Scientist: This site mixes exposed hydrophobic side chains with arginines, so a binder has to cover a greasy surface while accommodating positive charges. It belongs to a ligand-binding SRPBCC domain-containing protein from Georgenia.

The target sequence is MPTAATTQAWVSTLPVPAELVWRHATHFGGINGELYPLLRMTAPRGTTTLDPHSIVPGARLFRSWLLLGGVLPVEYDDLTIAEIGAGRFLERSRMLTSRVWEHERIVEEIDAGSCRLTDRVSFVPRWPALRPVMMATVAFLFRHRHRRLAERYRRPRAA

The starting minibinder, 64 residues long, is DLYLELQKADLKLQQAIYKFLEKEAKRLRKAGNIDAADELEDFLEALQEYIDWAEQEIEDAENA

Colleague: The binder's second helix lies across target W65, L67 and P73 and reaches R40, R45 and R63, while its first meets G70, V71 and P73. All structures and binding effects here come from computation, not measurement. Each mutant is compared with the parent, the best binder so far.

Scientist: What do the binder mutations Q15->K and Y50->F do together?

Colleague: Predicted affinity rises sharply, and this mutant becomes the parent. In helix 2, F50 keeps tyrosine's packing against target W65, L67 and P73 but loses the hydrogen bond to the V71 backbone. Binder Y3 gains one to target R40. A plain phenyl ring may suit this nonpolar patch, though we can't separate its effect from that of position 15, which has no steady target contact either way.

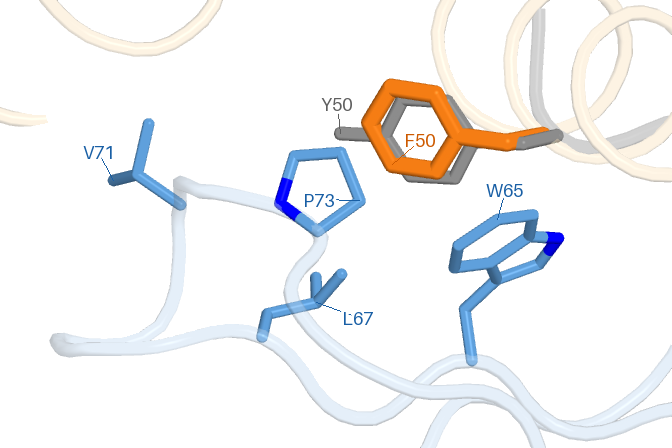
Y50->F beside target W65, L67, V71 and P73, with the old side chain gray, the new one orange and target residues blue. Throughout, dashed lines are the polar contacts of just the one model drawn; the text follows the consensus of the predictions, so the two can differ.

Scientist: And Q56->M, further along helix 2?

Colleague: It ranks better and is carried forward. Glutamine rests against target R45, whereas the less polar methionine only grazes it, so the contacts don't explain the gain.

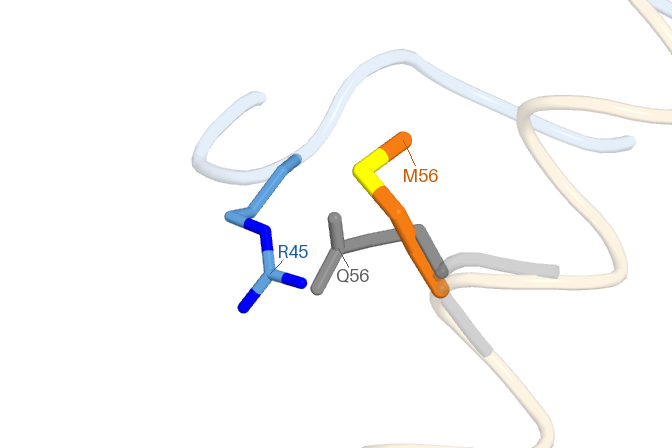
Q56->M next to target R45.

Scientist: What happens with F43->W?

Colleague: The modelled interaction gets much weaker, so F43 stays. Phenylalanine, in helix 2, sits against target L96, and tryptophan touches W65 and Y76 as well. Despite that extra reach, the larger ring may fit awkwardly.

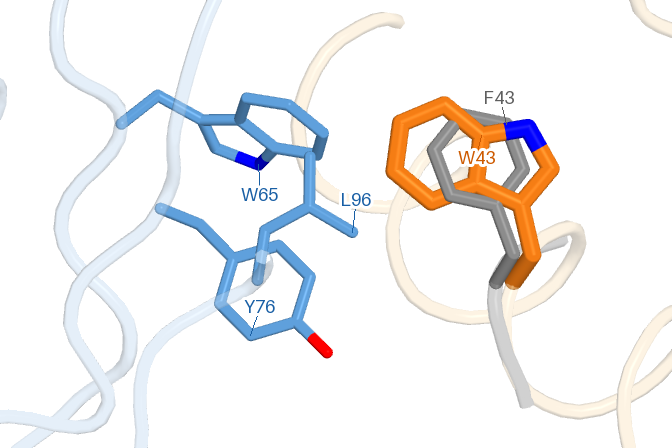
F43->W with target W65, Y76 and L96.

Scientist: How about Y3->F, D10->N and M56->Q?

Colleague: That set is expected to reduce affinity and is dropped. In helix 1, F3 still lies against target G70 and V71 but has no hydroxyl to bond with the G70 backbone. N10 gains a hydrogen bond to the V71 backbone and loses aspartate's contact with L72. Q56 settles back against R45. No single mutation can be blamed.

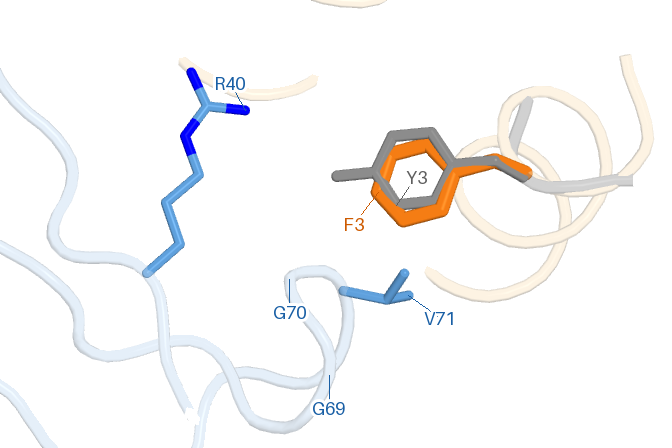
Y3->F near target R40, G69, G70 and V71.

Scientist: Suppose we combine D10->W, E49->T and W53->Y.

Colleague: The mutant ranks far worse, with no reliable binding pose. In the parent, D10 touches target V71 and L72, E49 forms a salt bridge with R63, and W53 covers R40, T42 and L67. Added bulk at 10, lost charge at 49 or a smaller ring at 53 could each contribute.

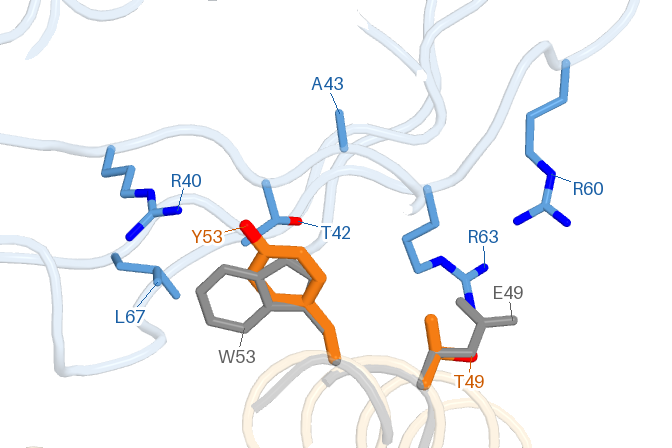
W53->Y and E49->T overlaid on the parent's pose, with target R40, T42, A43, R60, R63 and L67.

Scientist: What does D35->E do?

Colleague: It is predicted to be neutral, and the parent stands. Neither acid at this helix 2 position makes steady contact with the target. Binder F43 picks up a contact with target W65, without apparent benefit.

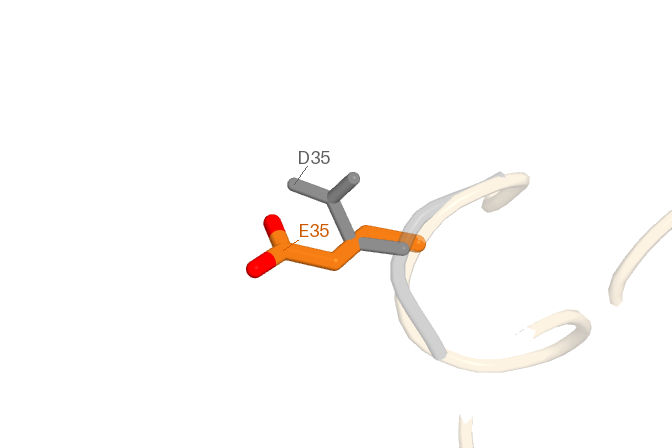
D35->E, with no target residue close enough to draw.

Scientist: And D10->N paired with L13->F?

Colleague: Predicted affinity falls, so neither is kept. N10 again gains the hydrogen bond to the target's V71 backbone and loses L72, while neither residue at 13 engages the target steadily. Both mutants containing N10 rank worse, which hints that aspartate is preferable, but N10 never appears alone.

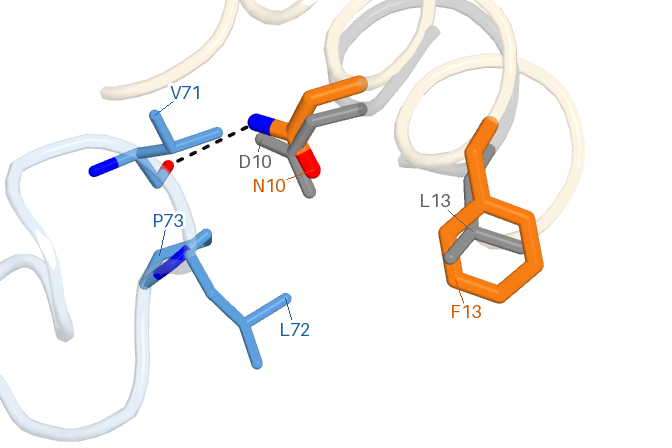
D10->N and L13->F near target V71, L72 and P73.

Scientist: What about F43->M?

Colleague: The mutation is predicted to be deleterious and is set aside. Methionine keeps the contact with target L96, but a flexible chain may fill the space less well than a flat ring. Taken with the tryptophan result, this suggests that shape matters here as well as hydrophobicity.

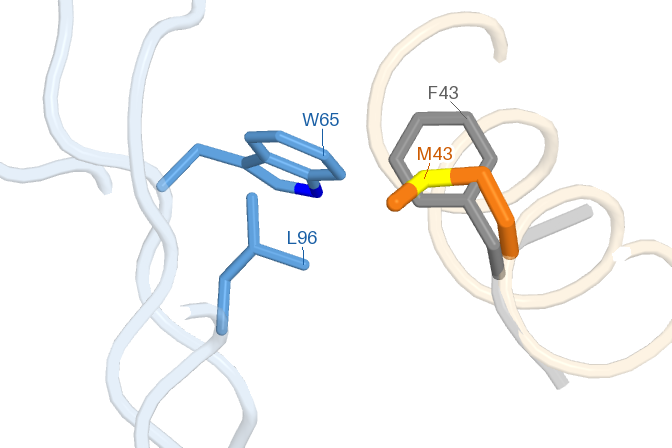
F43->M beside target W65 and L96.

Scientist: How do A16->K, I17->R and M56->Q fare?

Colleague: They are expected to enhance affinity, giving a new parent. In helix 1, position 16 still has no steady target contact, while R17 brushes target P73, which isoleucine doesn't steadily reach. Q56 returns to R45, and binder F43 gains contact with target W65. Charged residues may suit those helix 1 positions, but none of the mutations is isolated. Since methionine alone ranks better in the earlier parent, we can't assume that restoring glutamine helps.

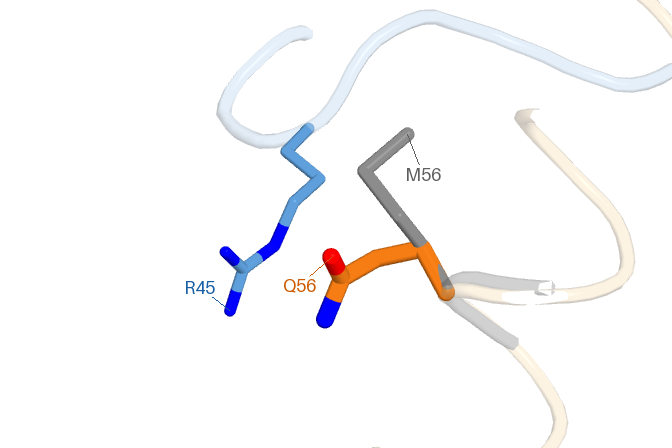
M56->Q next to target R45.

Scientist: What is the effect of A46->Y?

Colleague: Predicted affinity drops steeply, and no convincing complex emerges, so alanine stays. A46, in helix 2, nestles against target R63, W65 and Y76, and its backbone hydrogen-bonds to W65. Such a close approach probably leaves room for a methyl group but not a phenol ring.

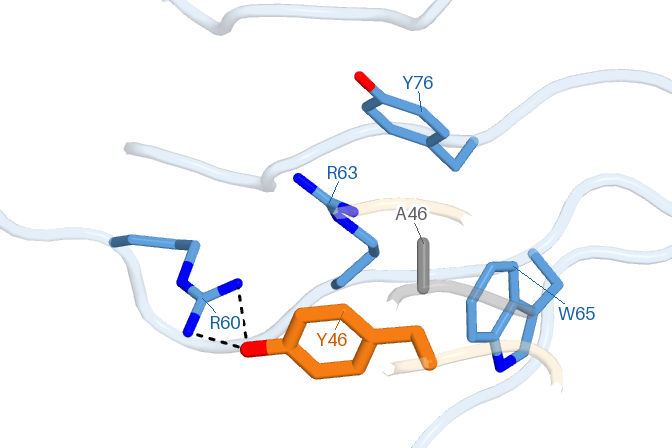
A46->Y among target R60, R63, W65 and Y76.

Scientist: Take L6->V, F50->W and E57->I together.

Colleague: The modelled interaction is far weaker, and the pose becomes uncertain. The parent's L6 touches target V71, F50 covers W65, L67 and P73, and E57 pairs with R40. Valine has less reach, tryptophan needs more room and isoleucine cannot form a salt bridge, though their separate costs are unknown.

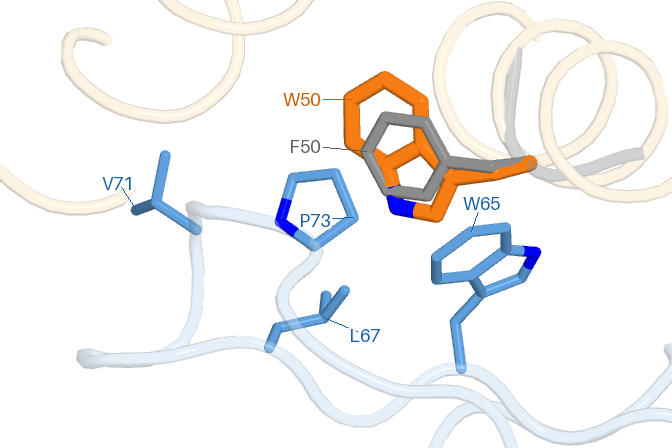
F50->W overlaid on the parent's pose, with target W65, L67, V71 and P73.

Scientist: And L6->I, Q7->E and F50->V?

Colleague: This mutant also ranks far worse and has no dependable placement. Valine would cover much less of the target's W65, L67 and P73 patch than F50 does, a plausible cause. However, isoleucine also reshapes the side chain facing V71, and glutamate adds charge where Q7 only skims target R40 and V71.

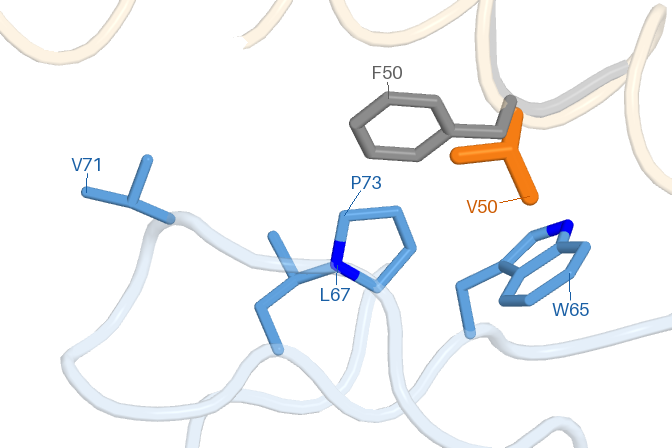
F50->V overlaid on the parent's pose, with target W65, L67, V71 and P73.

Scientist: What comes of Q7->N, W53->Q and E57->Y?

Colleague: They are predicted to be strongly deleterious, leaving the binding mode unresolved. Q7 is a marginal contact, so suspicion falls more on helix 2. Glutamine lacks the broad ring that W53 lays against target R40, T42 and L67, and tyrosine lacks the charge that pairs E57 with R40.

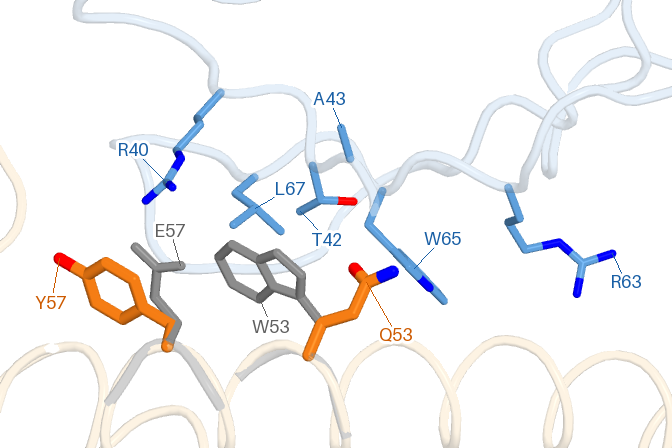
W53->Q and E57->Y overlaid on the parent's pose, with target R40, T42, A43, R63, W65 and L67.

Scientist: In helix 1, what about Y3->L with D10->Y?

Colleague: A large loss of affinity is predicted, with no trustworthy pose. Leucine cannot make Y3's hydrogen bond to the target's G70 backbone, and tyrosine may crowd V71 and L72 where the compact D10 fits. Either could matter.

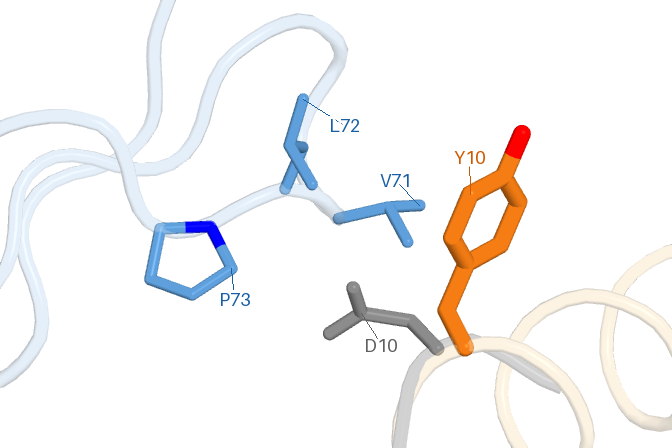
D10->Y overlaid on the parent's pose, with target V71, L72 and P73.

Scientist: And E57->N by itself?

Colleague: Predicted affinity is about unchanged, and the parent keeps E57. The salt bridge to target R40 becomes a hydrogen bond, suggesting that a neutral polar partner is enough for this arginine.

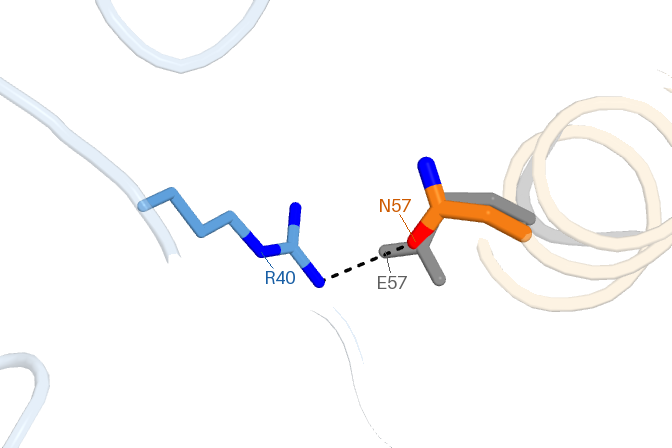
E57->N beside target R40.

Scientist: What does E49->K do?

Colleague: It is expected to reduce affinity greatly, and the binder no longer has a well-defined pose. E49 forms a salt bridge with target R63, so lysine probably replaces attraction with repulsion. This reversal doesn't tell us what simply removing the charge would cost.

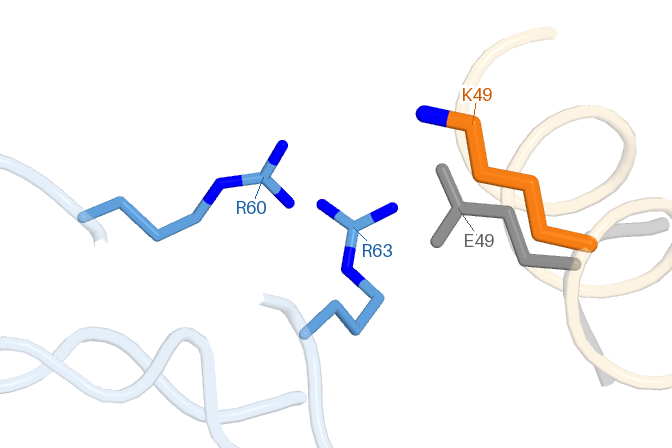
E49->K overlaid on the parent's pose, with target R60 and R63.

Scientist: Consider Q14->L, F43->V and W53->Q.

Colleague: The combination ranks far worse, and its docking is uncertain. Leucine replaces the helix 1 glutamine resting on target P73. The other mutations remove two rings, one against W65 and L96 and one against R40, T42 and L67. Lost aromatic packing is a likely but unproven explanation.

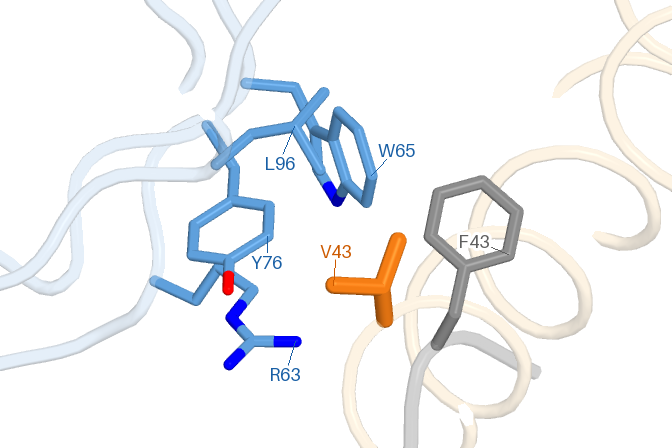
F43->V near target R63, W65, Y76 and L96.

Scientist: How about Y3->K, F43->Y and F50->D?

Colleague: The modelled interaction weakens dramatically, without a credible pose. Lysine removes Y3's ring and hydroxyl from the target's G70 loop, and tyrosine adds a hydroxyl near W65 and L96. Aspartate puts a charge on the nonpolar patch that F50 covers, which looks especially costly, though it isn't isolated.

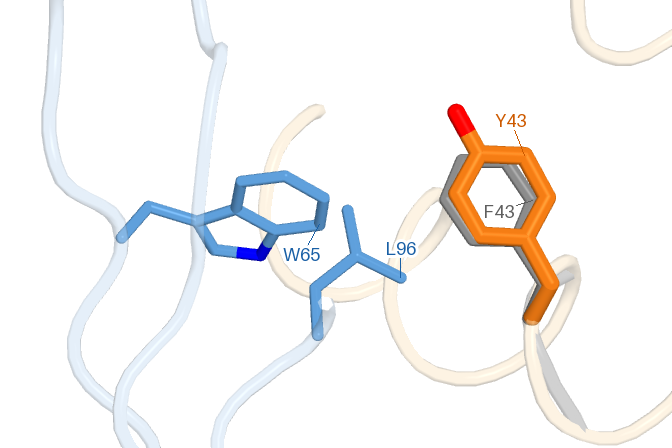
F43->Y overlaid on the parent's pose, with target W65 and L96.

Scientist: And L6->F, E49->W and D60->Q?

Colleague: Predicted affinity falls a long way, and no clear complex is found. The mutant enlarges the side chain facing target V71 and removes the acids behind two salt bridges, E49 to target R63 and D60 to target R45. Crowding and lost charge pairing could both contribute.

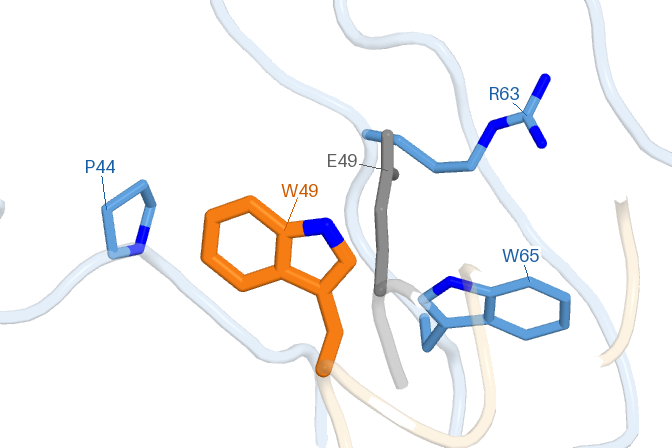
E49->W near target P44, R63 and W65.

Scientist: Which design comes out best overall?

Colleague: The one carrying Q15->K, A16->K, I17->R and Y50->F, with position 56 back to glutamine. It ranks far better than the start, and its interface is predicted with confidence.

Its sequence is DLYLELQKADLKLQKKRYKFLEKEAKRLRKAGNIDAADELEDFLEALQEFIDWAEQEIEDAENA

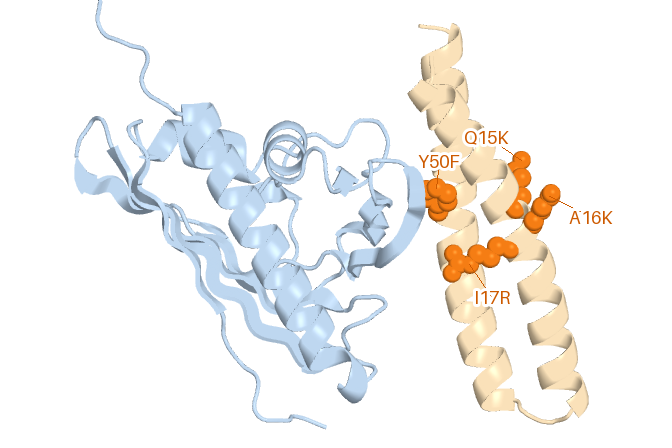
The final complex, with the target pale blue, the binder pale orange and side chains that differ from the start as orange spheres.

Scientist: So what does this target want from a binder?

Colleague: The predictions favor a closely fitted hydrophobic face on helix 2: F43 against target W65 and L96, a small A46 against R63, W65 and Y76, F50 over W65, L67 and P73, and W53 against R40, T42 and L67. Around it, they favor acidic or polar partners for the target's arginines: E49 for R63, glutamate or asparagine at 57 for R40, and D60 for R45. On helix 1, Y3, L6, D10 and Q14 hold the target stretch from G70 to P73.

Single mutations argue against tryptophan or methionine at 43, a bulky ring at 46 and positive charge at 49. Evidence for the preferred residues at 3, 6, 10, 14, 50, 53 and 60 comes only from combinations. With that caution, the predictions favor keeping the rings at 50 and 53, a compact residue at 10 and the hydroxyl at 3.